User: How does this antibody Fv sit on its target, a DUF2283 domain-containing protein from the TACK group?

Target: MRVRYDKRHDILYIDVAPGKKARETQPLNDDIFVDLDEEGNIVGIEIWNASENIVEALAEPLIEKVKKSLEKSVMAGKGS

Starting design: VH: EVQLQESGAELMKPGASVKISCKATGYIFTASIMEWIKQRPGHSLEWIGEIFLQKLKTYYNEKVKGKVTFTADASSNTAYMQLSSLTSEDSAVYYCARGGQPFDYWGQGTTLTVSS VL: DIELTQSPATLSVTPGDSVSLSCRASQSIGDDLHWYQQKSHESPRLLIKYATYLMSGIPSRFSGSGSGTDFTLSINSVETEDFGVYFCQQLEGDPYTFGGGTKLDIK

Expert: The prediction cannot place it on the target with any certainty. All structures and outcomes here are computed, with no experimental check. H: and L: mark the binder's heavy and light chains, each numbered sequentially; unprefixed residues belong to the target.

User: Is H:F52N + L:G93S expected to increase affinity for the target?

Expert: Yes, a large increase is expected, and this becomes the current lead. H:N52, in CDR-H2, hydrogen-bonds to H9, which the phenylalanine side chain cannot do. L:S93, in CDR-L3, has no lasting contact. The asparagine is the likelier cause, though the changes arrive together.

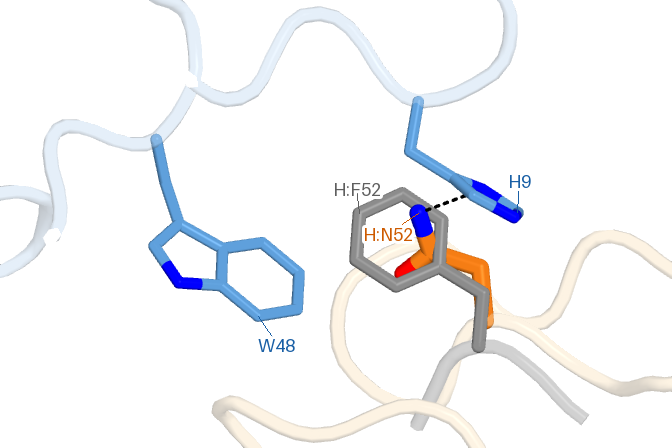
H:F52N near H9 and W48, with the old side chain gray, the new one orange and target residues blue. The close-ups each come from a single predicted structure, whose polar contacts are dashed; the discussion ignores those that don't recur across predictions.

User: Give me a call on L:D32N + L:Y50E: keep, cut, or indifferent?

Expert: Keep; predicted binding improves, making this the current lead. In CDR-L2, L:Y50 lies against R2 and R4 and hydrogen-bonds to R4. The glutamate instead forms a salt bridge with R2, which plausibly outweighs sitting near the similarly charged D15. Position L:32, in CDR-L1, goes from grazing R4 to no stable contact.

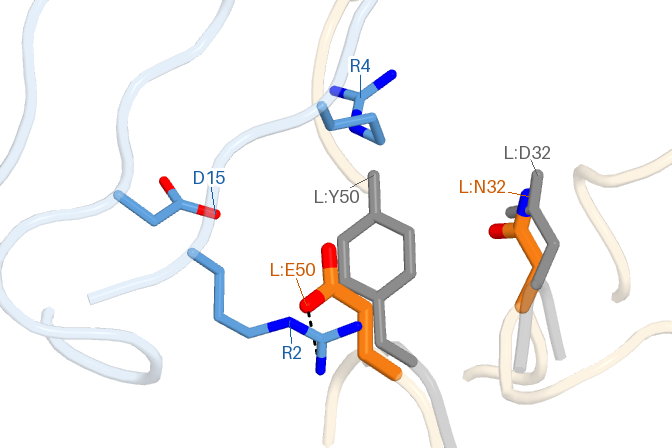
L:Y50E and L:D32N with R2, R4 and D15.

User: Before I put H:P102G + H:Y105I on the order sheet, does it hurt binding?

Expert: No, it is predicted to help, and both changes carry forward. Neither new CDR-H3 residue holds a target contact, and the contact between H:Y105 and K21 disappears. The benefit may be indirect, through a more adaptable loop: H:Q101 and L:N32 now reach R4, and H:Q54 bonds to the D30 backbone, although H:G100 loses its backbone bond to Y13.

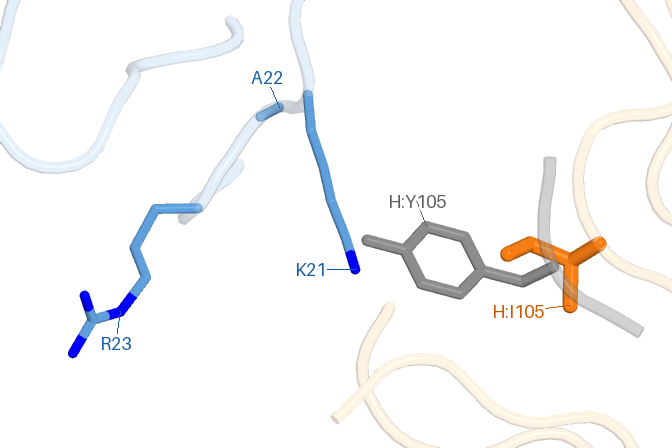
H:Y105I beside K21, A22 and R23.

User: Would H:S32D + H:I33L + H:Y59I + L:Y53L tighten or loosen the grip?

Expert: Loosen it sharply, by prediction, so the lead stands. In CDR-H1, H:D32 skims W48 as the serine does, and H:L33 adds contact with I11. L:L53 still meets R2 and P18. However, H:I59 keeps only R8 of the tyrosine's partners, R8 and H9, and the bonds from H:N52 to H9 and H:Q54 to D31 vanish. A disturbed CDR-H2 may be the cost.

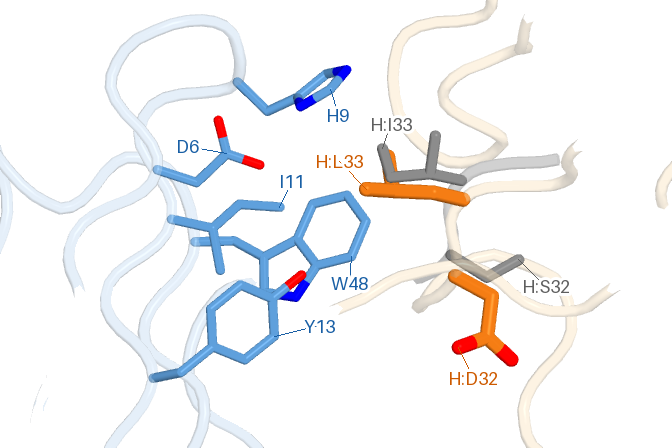
H:I33L and H:S32D near H9, I11 and W48.

User: Should H:Q101T + L:S56D + L:E92Y + L:S93G raise affinity?

Expert: Yes, an increase is expected, and this is now the current lead. L:D56, in CDR-L2, retains the serine's backbone bond with G19 and its contacts with K20 and K21, and adds a hydrogen bond to the K21 backbone. An acid plausibly suits this lysine-bearing loop. H:T101 keeps Y13 but lets go of R4, while L:Y92 and the restored L:G93 have no persistent contacts. Individual contributions remain unresolved.

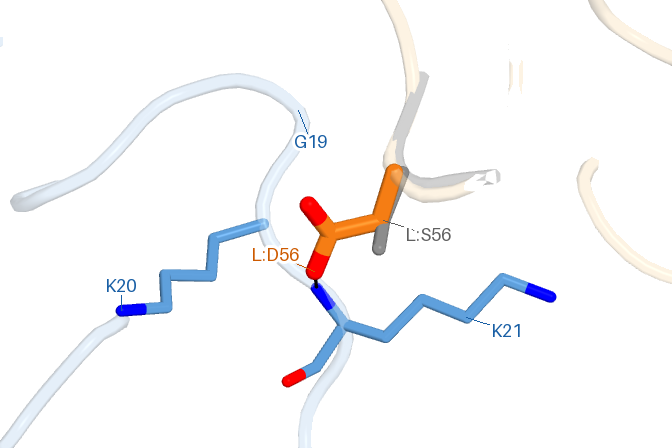
L:S56D against G19, K20 and K21.

User: Keep, cut, or indifferent on H:N52L + H:Y59V + L:N32K + L:D56M?

Expert: Cut; predicted binding worsens greatly. H:L52 touches H9 without the hydrogen bond, and H:V59 leaves H9 and hardly reaches R8. L:K32 drops away from R4, perhaps through charge repulsion. L:M56 rests on G19 and K20 but loses the bonds to G19 and K21. Several polar anchors go at once, so no single change takes the blame.

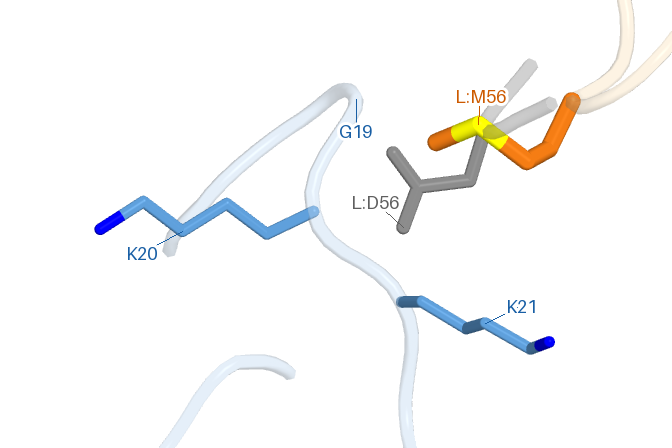
L:D56M alongside G19, K20 and K21.

User: Would ordering H:T101F + L:K49H cost me any binding?

Expert: Yes, binding is predicted to suffer, so it is set aside. H:F101 spreads beyond Y13 to R4, Y5 and D6. But the framework residue L:K49 gives up its salt bridge to D15 and its contact with P18, and the histidine only brushes R2 and R4. L:D31 also loses its salt bridges to those arginines. The extra packing apparently cannot replace the charge pairs.

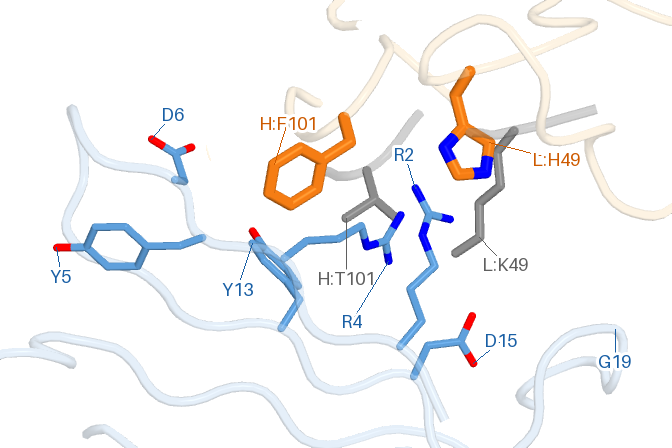
H:T101F and L:K49H among R2, R4, D6, Y13 and D15.

User: Does H:G100L + L:Y96L tighten or loosen the hold?

Expert: It loosens the modelled hold considerably and is dropped. H:G100, in CDR-H3, just grazes Y13, whereas leucine presses against I11 and E46. Position L:96, in CDR-L3, stays marginal to R8, and L:N32 loses R4. The contacts do not clearly explain so large a fall, though crowding at H:100 is possible.

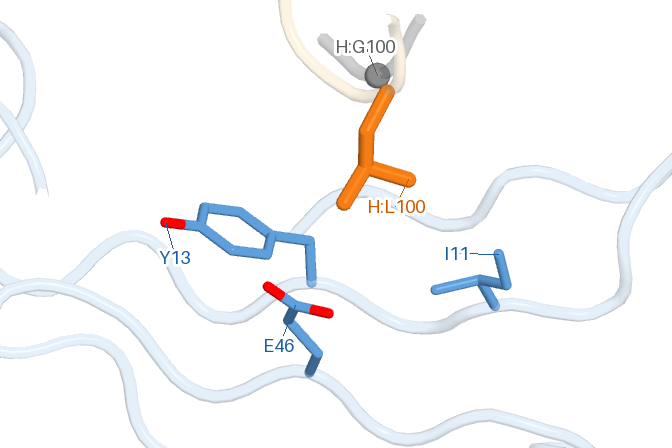
H:G100L facing I11, Y13 and E46.

User: Is higher affinity expected from H:I33V + L:N32Q + L:Y53I + L:L54Q?

Expert: No; essentially no change is expected, and the lead stays. H:V33 still meets H9, L:Q32 meets R4, and L:I53 meets R2 and P18. Position L:54 remains peripheral, near G19. With the main partners preserved, these positions seem to allow some latitude.

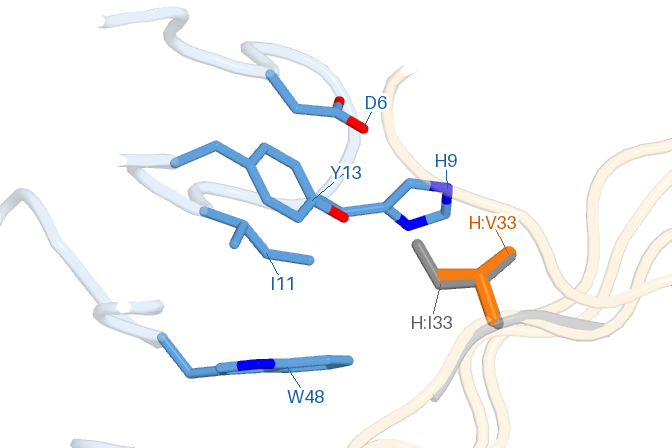
H:I33V near H9, I11 and W48.

User: What is your call on L:E50Y + L:D56S?

Expert: Cut; predicted binding is much worse, and the binder adopts a different pose. Both changes restore starting residues. L:Y50 lies on R4 and Y13, without the glutamate's salt bridges to R2 and R4. L:S56 leaves the G19–K21 loop for R23. Together, the two acids appear to hold the light chain in place.

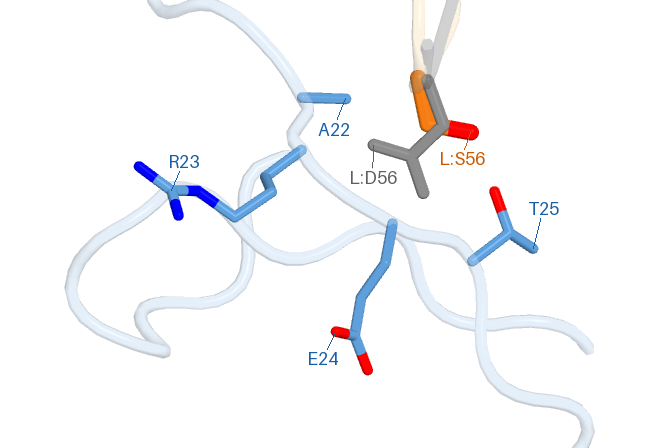
L:D56S near A22, R23 and E24, with the old binder overlaid on the new pose.

User: Before I order H:Q54H + L:D31M, does it harm binding?

Expert: Yes, the prediction has binding suffering badly, so it is not kept. H:Q54, in CDR-H2, hydrogen-bonds to D31, N49 and the D30 backbone while resting on W48; histidine keeps only D31 and W48. In CDR-L1, uncharged L:M31 forfeits the aspartate's salt bridges to R2 and R4. Either loss could matter.

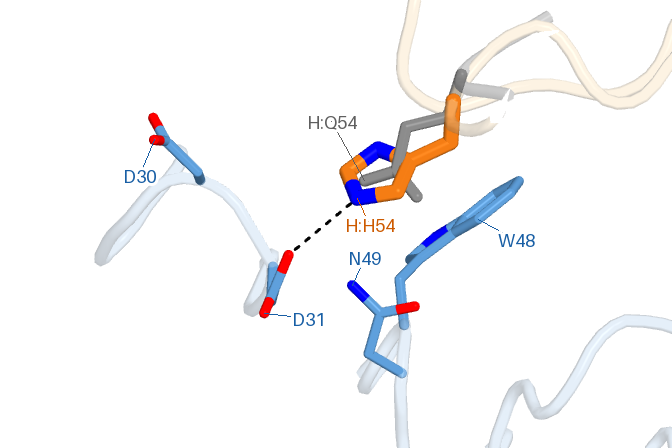
H:Q54H with D30, D31, W48 and N49.

User: Would H:K55N + H:G100W make the grip tighter or looser?

Expert: Much looser, as modelled, and the lead is unchanged. H:N55, in CDR-H2, loses the lysine's hydrogen bond to N49. H:W100 bonds to D6 and contacts H9, I11, Y13 and E46, but the pose shifts, and the bonds from H:N52 to H9 and H:Q54 to N49 break. The bulky ring may wedge CDR-H2 away from its partners.

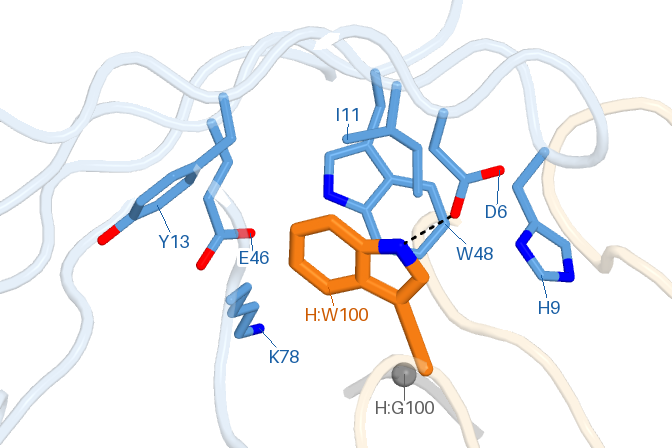
H:G100W among D6, H9, I11, Y13 and E46, with the old binder overlaid on the new pose.

User: Is L:Y53F + L:Y96E expected to boost affinity?

Expert: No; about the same affinity is expected, so the lead remains. L:F53 lies against R2 and P18 just as tyrosine does, suggesting the hydroxyl is dispensable. L:E96 turns a glancing contact with R8 into a salt bridge, without net benefit, perhaps because R8 already has acidic partners in H:E50 and L:D94.

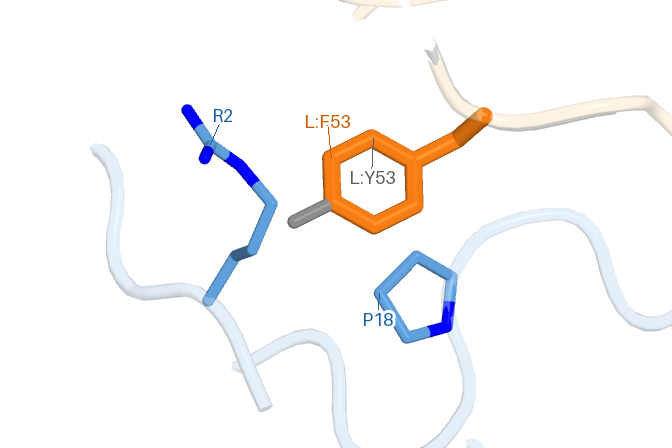
L:Y53F by R2 and P18, with the old binder overlaid on the new pose.

User: How about H:Q54E + L:E50W: keep, cut, or indifferent?

Expert: Cut; computed binding falls steeply. H:E54 stays on W48 but loses its hydrogen bonds to D30, D31 and N49. Unlike glutamine, glutamate has no side-chain donor, and the aspartates may repel it. L:W50 covers R2, R4 and P18 and bonds to D15, but sacrifices the salt bridges to the arginines.

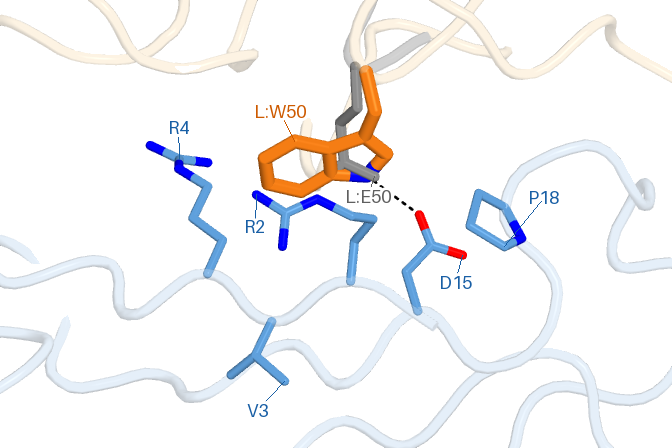
L:E50W with R2, R4, D15 and P18.

User: If H:G100K + L:D56N goes on the order sheet, does binding take a hit?

Expert: Yes, it is predicted to weaken, and the lead holds. H:K100 rests on Y13 and gains a salt bridge with E46. L:N56, though, only touches K21, losing K20 and the bonds to G19 and K21. The missing acid may be responsible, or the added bulk at H:100.

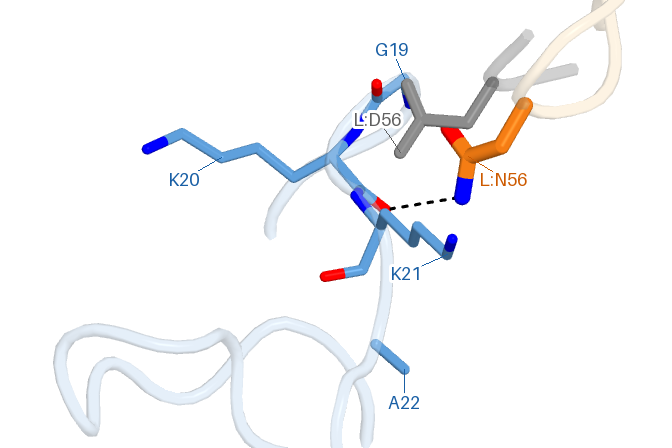
L:D56N next to G19, K20 and K21.

User: Would H:N52D + H:Y59F + L:D56G + L:D94M tighten or loosen the grip?

Expert: Loosen it markedly, in the prediction, so it is discarded. H:D52 loses the hydrogen bond to H9, and H:F59 leaves R8 and scarcely meets H9. L:G56 retains only the backbone bond with G19. In CDR-L3, L:M94 touches R8 without the aspartate's salt bridge, and H:E50 loses its bridge to R8 too. The network around R8 and H9 seems to unravel.

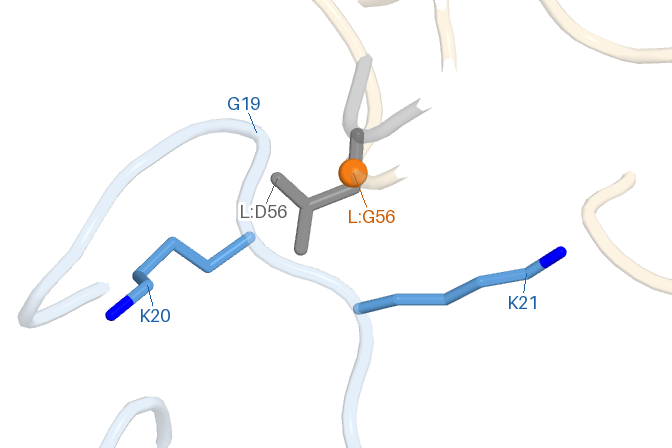
L:D56G beside G19, K20 and K21.

User: Which design comes out best overall?

Expert: The variant carrying H:F52N + H:Q101T + H:P102G + H:Y105I + L:D32N + L:Y50E + L:S56D + L:E92Y. It is predicted to bind far better than the start, with a confidently modelled interface.

Final design: VH: EVQLQESGAELMKPGASVKISCKATGYIFTASIMEWIKQRPGHSLEWIGEINLQKLKTYYNEKVKGKVTFTADASSNTAYMQLSSLTSEDSAVYYCARGGTGFDIWGQGTTLTVSS VL: DIELTQSPATLSVTPGDSVSLSCRASQSIGDNLHWYQQKSHESPRLLIKEATYLMDGIPSRFSGSGSGTDFTLSINSVETEDFGVYFCQQLYGDPYTFGGGTKLDIK

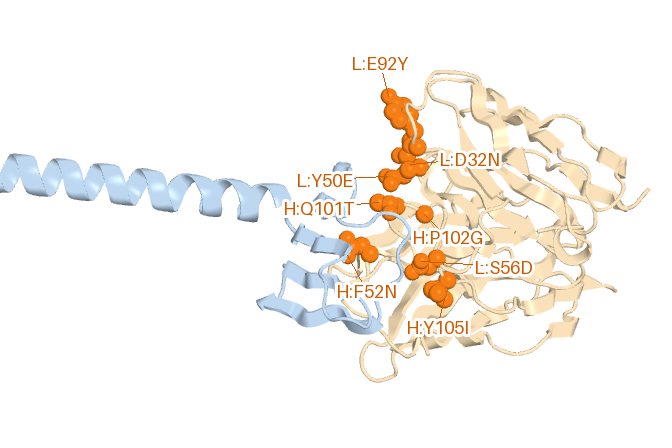
The final complex, with the target pale blue, the binder pale orange and side chains differing from the start as orange spheres.

User: So what does this target want from a binder?

Expert: The predictions favor matched charges and hydrogen bonds, though grouped changes make each position's role an inference. On the light chain, they favor acids at L:D31 and L:E50 for R2 and R4, lysine at L:K49 for D15, and aspartate at L:D56 for the G19–K21 loop. R8 pairs with the acids H:E50 and L:D94, with H:Y59 lying against both R8 and H9. Neutral amides suit H:N52, facing H9, and H:Q54, facing D30, D31 and N49, where H:K55 also bonds to N49.

Nonpolar contacts complete the interface: H:I28 on T25, P27 and F33, H:I33 or valine on H9, and tyrosine, phenylalanine or isoleucine at L:53 on R2 and P18. The predictions favor keeping H:G100 and H:T101 small near Y13. They disfavor bulk there, acids in place of the CDR-H2 amides, and trading salt bridges for broader hydrophobic contact.